# Side-chain substitutions in a minibinder against 3-dehydroquinate dehydratase

Target, a bacterial 3-dehydroquinate dehydratase: MKIFVINGPNLNLLGEREPEIYGNQTLPEIENIITEHAKKLNNVQIEFYQSNHEGEIIDALHSHRECDGIIINAGALTHSSTAISDALQSIDLPAIEVHLSNTNARSEEWRHHSYLSPVCWGVIMGFGHLSYTAALDLLYERLSR

Starting minibinder, 63 residues: PRLNYKLIFLGGEVIEYDPELDEEFMREVFPSLFEEEAPDVEYNGVIILPGERLERARRYRAR

Modelled complex:
């Protein structure tokens, strides 16, 4: 199976900013952890993409509609982008929304709402990098049947 | 690893999850959360699943 892992704005700066919220790991380090976890699973291929631009995220989703599942951390666009929500619905793939932090525990009220969760299969947040590996576990468990 | 989390089911019944009671289900579905190599860091996470997964979790509770 092929899983597409997509990260939105500012996630290229992981490990550099706000480690008390997002942890000390860089995006490449998290990608390596996901890849190594996928090797423990049967016939799982992972592709990664990150962009700070809403339109590039939408285009990447469109070009990966032949994947078996999506893991998406849209960053702040989670809370503002109806366009990404529509793109996810249109490709009609199993998608898991993930966040490194628990967005419901953040102080800003706007972080408590997701435009993506209604079109996703599930949400996993607040486990640091384990949010991604748990999302992969969930997709594997459902799709390998 | 120190895991502190809520498990929420949508599309049916919303139940707050007690990890001590439903650990077998969680270890089966999310094995990466329970690996010994996982960071020794306290997590306060949320997992939201479709309501159809609730029936599977209830089978583990009944055992």
């Amino acid at each position: 199976m092929k899983i597409f892992v997509i990260n939105g704005p500012n996630l290229n700066l992981l490990g550099e900013r706000e480690p008390e919220i997002y942890g000390n790991q860089t995006l490449p380090e998290i990608e390596n952890i996901i890849t190594e976890h996928a090797k423990k699973l049967n016939n799982v291929q992972i592709e990664f993409y990150q962009s700070n631009h809403e339109g590039e995220i939408i285009d990447a989703l469109h070009s990966h509609r032949e994947c078996d599942g999506i893991i998406i951390n849209a960053g702040a666009l989670t809370h503002s982008s109806t366009a990404i929500s529509d793109a996810l619905q249109s490709i009609d793939l199993p998608a898991i929304e993930v966040h490194l932090s628990n967005t419901n525990a953040r102080s800003e009220e706007w972080r408590h709402h997701s435009y993506l969760s209604p079109v996703c299969w599930g949400v996993i947040m607040g486990f640091g990098h384990l949010s991604y590996t748990a999302a992969l576990d969930l997709l594997y468990e459902r799709l390998s049947r | 690893p120190r895991l502190n989390y809520k498990l929420i089911f949508l599309g049916g019944e919303v139940i707050e999850y007690d990890p001590e009671l439903d650990e077998e289900f969680m270890r089966e579905v999310f094995p990466s959360l329970f690996e010994e190599e996982a960071p020794d860091v306290e997590y306060n996470g949320v997992i939201i699943l479709p309501g159809e997964r609730l029936e599977r979790a209830r089978r583990y509770r009944a055992r």

The site on the target comprised a strand (G122 to M125), the following loop bearing F127, and a helix presenting L130, T133, A134, D137, L138, E141 and R142. Target H37 and K40 flanked it on another helix. The binder's third strand paired with the target strand, its loop around residues 30 to 35 lay against the helices, and its second helix formed salt bridges with target E141 and R142.

All structures and binding outcomes here were computed, and none was tested by experiment. Each mutant was compared with the baseline, the best design up to that point, which was initially the starting sequence.

## 1. G45→W

The G45→W substitution was predicted to be a large regression from the baseline. G45, in the binder's third strand, only grazed target M125, G126 and F127, and with tryptophan there the binder could not be placed reliably. The indole ring probably lacked room so close to the paired strands. Glycine was kept.

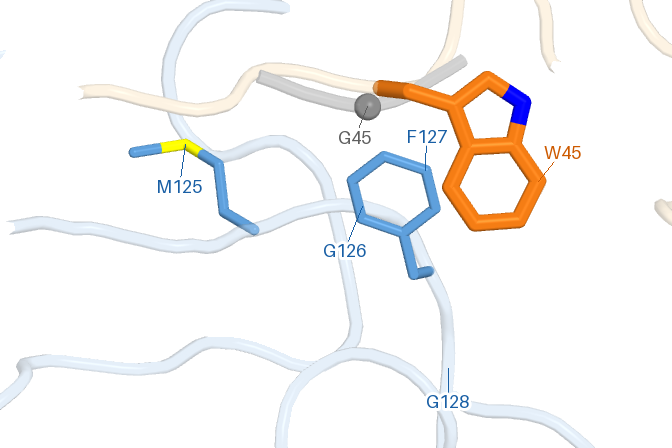
G45→W, with the old residue in gray, the new side chain in orange, and target M125, G126, F127 and G128 in blue. Each close-up shows one of several predicted models, with close polar atoms joined by dashes; a bond that most other predictions lack is treated as absent in the text.

## 2. G45→F

Next to the baseline, the G45→F mutant was predicted to bind worse. It too gave no dependable model of the complex, so its contacts could not be read. Phenylalanine is smaller than tryptophan, but its rigid ring was presumably still too bulky for the space beside the target loop. The baseline stood.

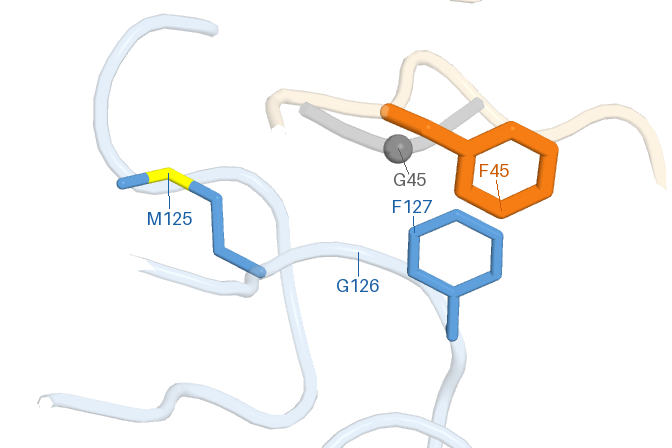
G45→F beside target M125, G126 and F127.

## 3. G45→A

The G45→A substitution spared predicted affinity. The added methyl group rested against target G126 and F127. Elsewhere, binder N44 gained a hydrogen bond to target N102, while binder L3 lost contact with target F127. The position seemed to admit a small side chain without rewarding it, and alanine was not adopted.

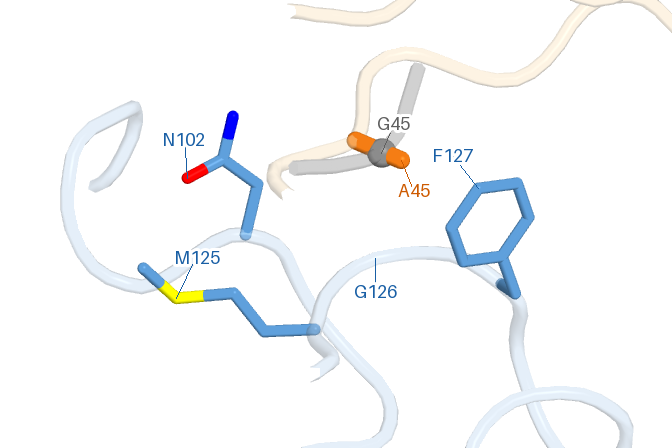
G45→A with target N102, M125, G126 and F127.

## 4. R53→Y

R53→Y left the design a far stronger binder in the prediction. Arginine, in the binder's second helix, had formed a salt bridge with target E141. Tyrosine hydrogen-bonded to the same glutamate and also lay against both E141 and L138 of the target.

The likely advantage was that tyrosine suited a mixed surface: its ring could cover nonpolar atoms while its hydroxyl preserved a polar link. An exposed salt bridge, by contrast, often yields little because water competes for both charges. Y53 entered the baseline.

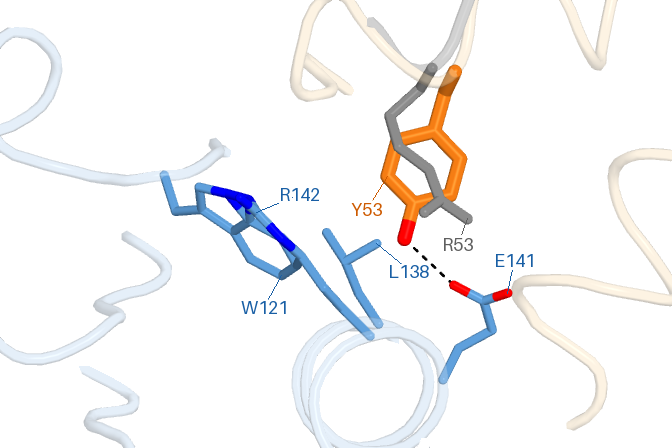
R53→Y among target W121, L138, E141 and R142.

## 5. V46→M

V46→M brought no appreciable change from the baseline in modelled binding. Valine, in the binder's third strand, touched target M125 and shared a backbone hydrogen bond with it. Methionine preserved these interactions and also reached target N104. The cost of ordering a flexible side chain may have offset the extra contact, and valine was retained.

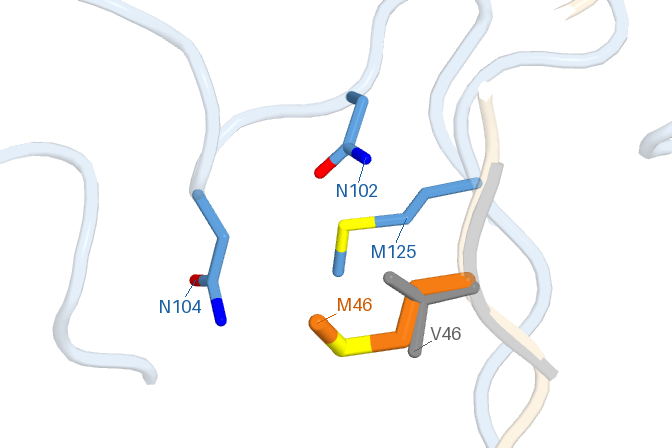
V46→M near target N102, N104 and M125.

## 6. N44→L

The N44→L mutant was predicted to bind about as well as the baseline. Both residues at this third-strand position hydrogen-bonded to target N102 through their backbone, which plausibly explained why exchanging an amide for a hydrocarbon side chain mattered so little. Asparagine stayed.

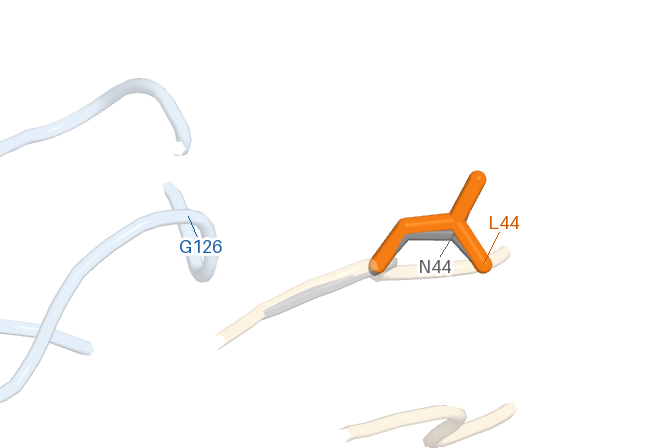
N44→L beside target G126.

## 7. L10→R

The L10→R substitution boosted predicted affinity. Leucine, in a binder loop, had made only glancing contact with target C120 and W121, whereas arginine formed hydrogen bonds to the backbone of target S117 and C120. Exposed carbonyl oxygens probably suited a long hydrogen-bond donor better than a hydrocarbon. The gain came despite loss of the salt bridge between binder E52 and target R142, and R10 was carried forward with Y53.

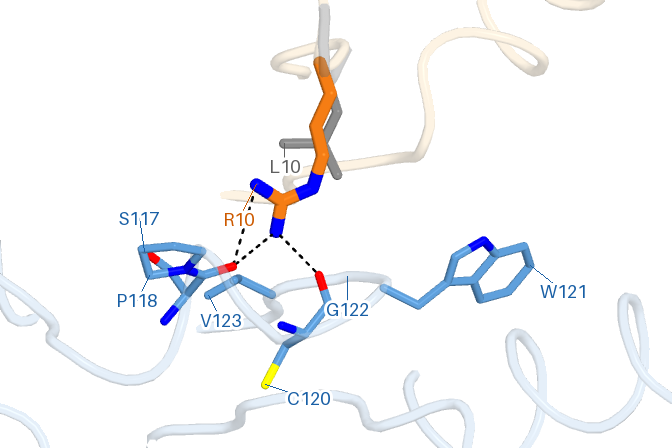
L10→R with target S117, P118 and C120 through V123.

## 8. F30→K

F30→K made the design a far weaker predicted binder. From its binder loop, phenylalanine had nestled against target I124, A134 and L138, a nonpolar patch spanning strand and helix. The lysine mutant could not be positioned with any certainty. It probably both uncovered the patch and brought a charge to a surface unable to solvate it. F30 was kept.

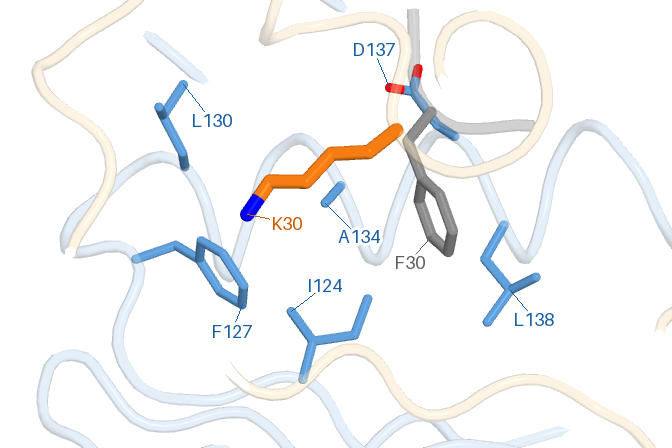
F30→K laid onto the earlier design's pose, with target I124, F127, L130, A134, D137 and L138.

## 9. L3→S

For L3→S, computed binding was essentially unchanged from the baseline. Leucine in the binder's first strand had touched target F127, while serine found no lasting partner. Meanwhile, target R142 gained a contact with binder P50 and a salt bridge with binder E52. Either the leucine contributed little or these gains compensated for it. The substitution was not retained.

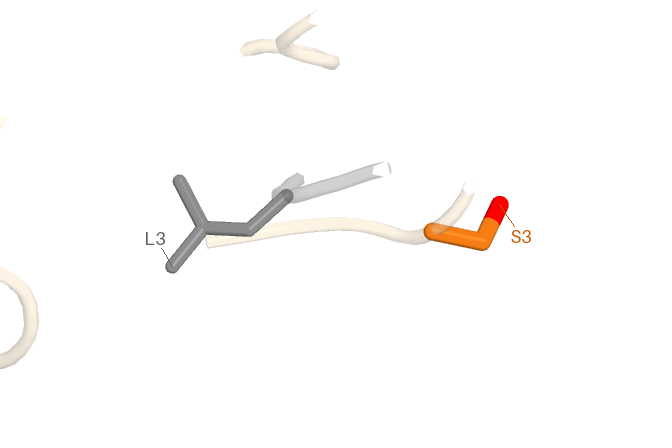
L3→S with the old binder laid onto the new pose and no target residue close enough to be drawn.

## 10. Y53→V

Compared with the baseline, the Y53→V mutant was expected to bind worse. In that baseline, tyrosine contacted target W121, L138 and E141 and hydrogen-bonded to the glutamate. Valine made no persistent contact with the target. Taken with the arginine result, this suggested that the position needed both reach and a broad packing surface. Tyrosine remained.

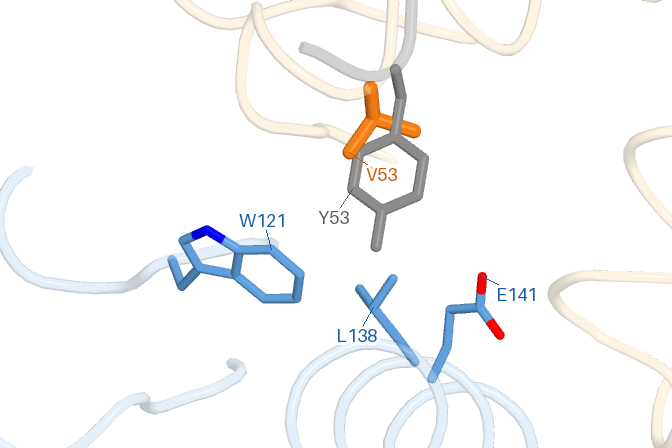
Y53→V with target W121, L138 and E141.

## 11. P31→Y

The P31→Y substitution severely compromised predicted affinity. Proline had rested against target D137, but tyrosine held no stable contact, and its neighbors in the binder loop changed partners. Binder F30 left target A134 and L138 for F127, and binder S32 lost target H37. Binder L33 and F34 newly met target L138 and F127, respectively.

Proline restricts backbone rotation, so it may have held the loop in a shape that matched the target helix. It was kept.

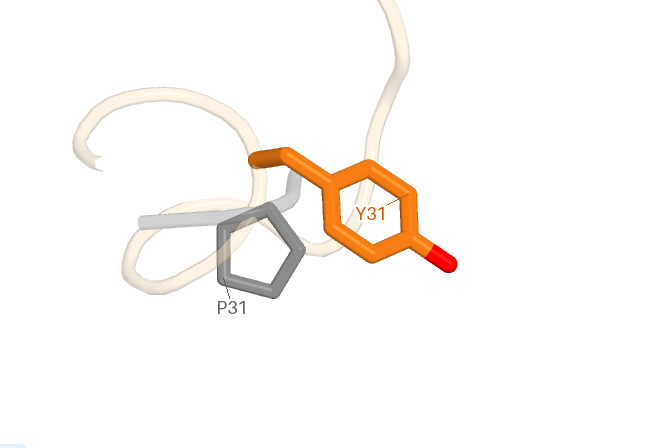
P31→Y with the old binder laid onto the new pose and no target residue near enough to appear.

## 12. S32→H

S32→H left the design a weaker binder by prediction. This loop serine had touched target H37 and T133 and hydrogen-bonded to the backbone of T133 and A134 and the side chains of T133 and D137. Histidine lay against target H37, K40 and D137, but of those hydrogen bonds only the link from its own backbone to D137 survived. Binder L33 also lost target A134. The ring apparently could not fit where the small hydroxyl had, and serine stayed.

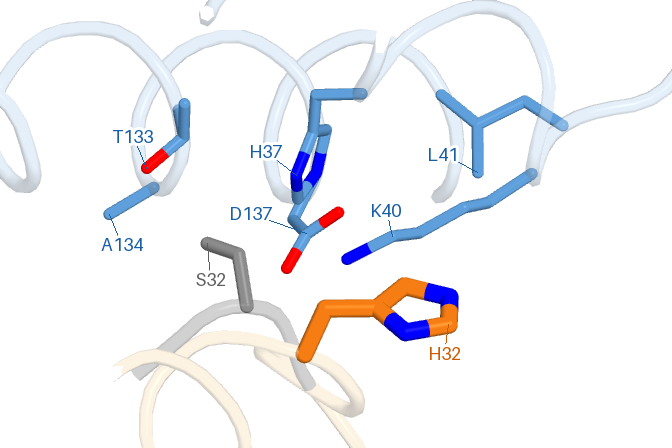
S32→H among target H37, K40, L41, T133, A134 and D137.

## 13. E35→D

E35→D was computed to be about level with the baseline. The shorter aspartate preserved this binder loop's salt bridge to target K40 but lost a hydrogen bond to target H37. Binder P50 and E52 gained, respectively, a contact and a salt bridge with target R142. Either acid seemed adequate beside the lysine, and glutamate was retained.

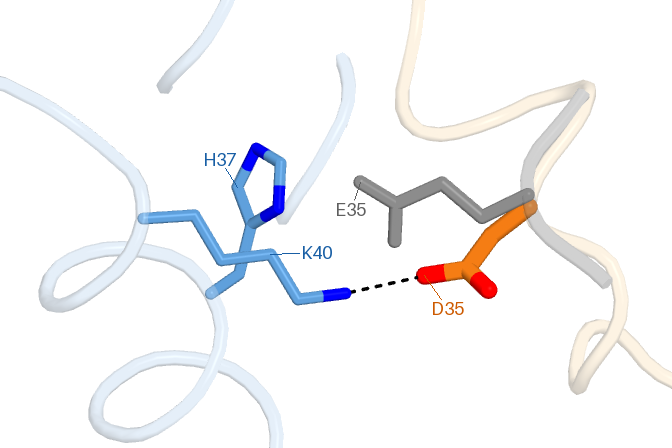
E35→D beside target H37 and K40.

## 14. G45→A

Made in the baseline containing R10 and Y53, the G45→A mutant was predicted to bind about equally well. Alanine again turned glycine's slight contact with target G126 and F127 into closer packing, and binder N44 again gained a hydrogen bond to target N102. The added contacts brought no clear benefit in either background, so glycine remained.

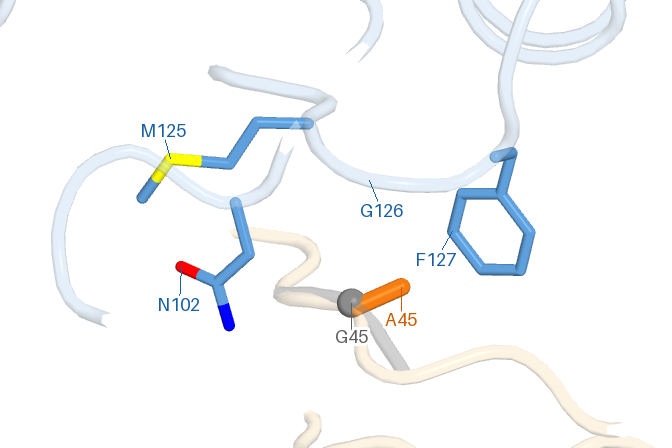
G45→A near target N102, M125, G126 and F127.

## 15. L49→Y

The L49→Y substitution sharply reduced predicted affinity. Leucine, in the binder's third strand, had sat against target L138. Tyrosine lost that contact and merely brushed target W121. Although a tyrosine at binder position 53 met L138 well, the space at position 49 probably called for a more compact, branched side chain. Leucine was kept.

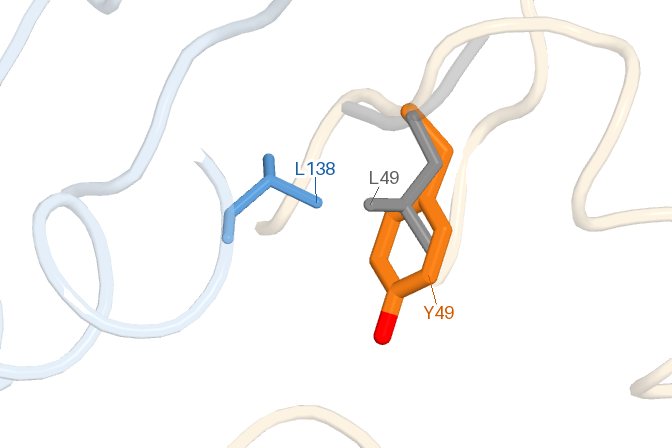
L49→Y beside target L138.

## 16. Y5→I

Y5→I made the design a stronger predicted binder. Both tyrosine and isoleucine reached target F127 from the binder's first strand, so the contacts did not explain the gain. Isoleucine favors strand conformations and may have improved local packing, but this was conjecture. I5 joined R10 and Y53 in the baseline.

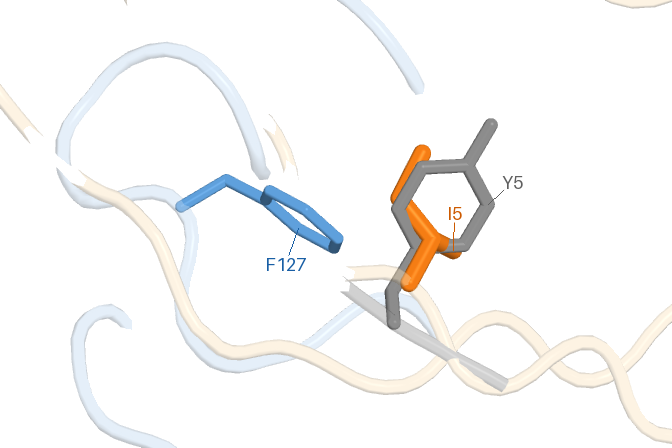
Y5→I beside target F127.

## 17. S32→Y

S32→Y was a predicted regression from the baseline. Tyrosine leaned against target H37 and K40 and gave up the hydrogen bonds to target T133, A134 and D137. Binder L33 lost target A134, binder E35 its salt bridge to target K40, and binder Y53 its contact with target L138, although binder Y43 gained target G128. As with histidine, packing by a ring seemed a poor exchange for serine's polar network. S32 was retained.

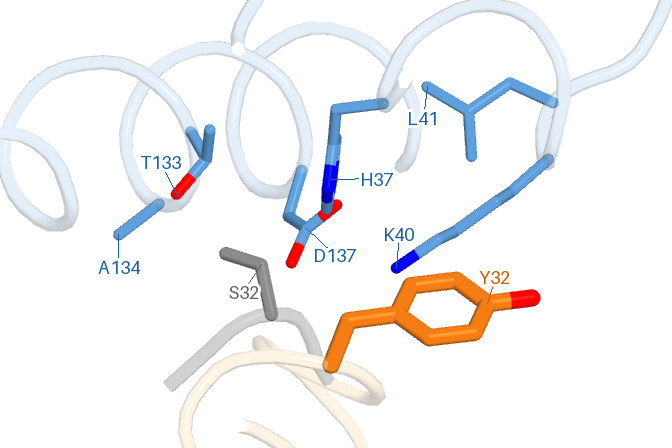
S32→Y among target H37, K40, L41, T133, A134 and D137.

## The final design and the target's preferences

The best design carried Y5→I, L10→R and R53→Y: PRLNIKLIFRGGEVIEYDPELDEEFMREVFPSLFEEEAPDVEYNGVIILPGEYLERARRYRAR

It was predicted to bind far better than the starting sequence, and its interface was modelled with confidence.

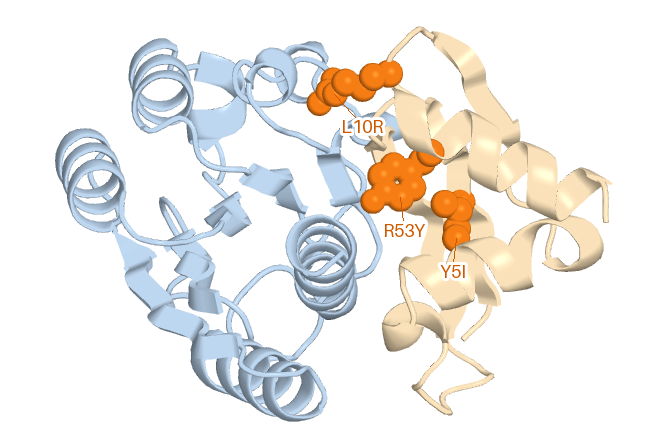
The final complex, with the target in pale blue, the binder in pale orange, and the side chains from Y5→I, L10→R and R53→Y as orange spheres.

The modelled interface rested on backbone pairing of binder V46 and I48 with target M125 and V123, flanked by nonpolar contacts. There the predictions favored binder F30 near target A134, a compact aliphatic L49 against target L138, and isoleucine over tyrosine at binder position 5, beside target F127. They also favored proline at binder position 31, probably for loop shape.

Among the binder's polar contacts, the predictions favored a small hydroxyl at position 32 for target T133, A134 and D137, and a long donor at position 10 for the backbone of target S117 and C120. The largest gain came from a hydrogen-bonding aromatic residue at binder position 53, spanning target L138 and E141.

The binder substitutions to avoid, by the same predictions, were rings at positions 32 and 45, tyrosine at 31 or 49, lysine at 30, and a short side chain such as valine at 53. Alanine at 45 and the substitutions tried at 3, 35, 44 and 46 were tolerated without clear predicted benefit.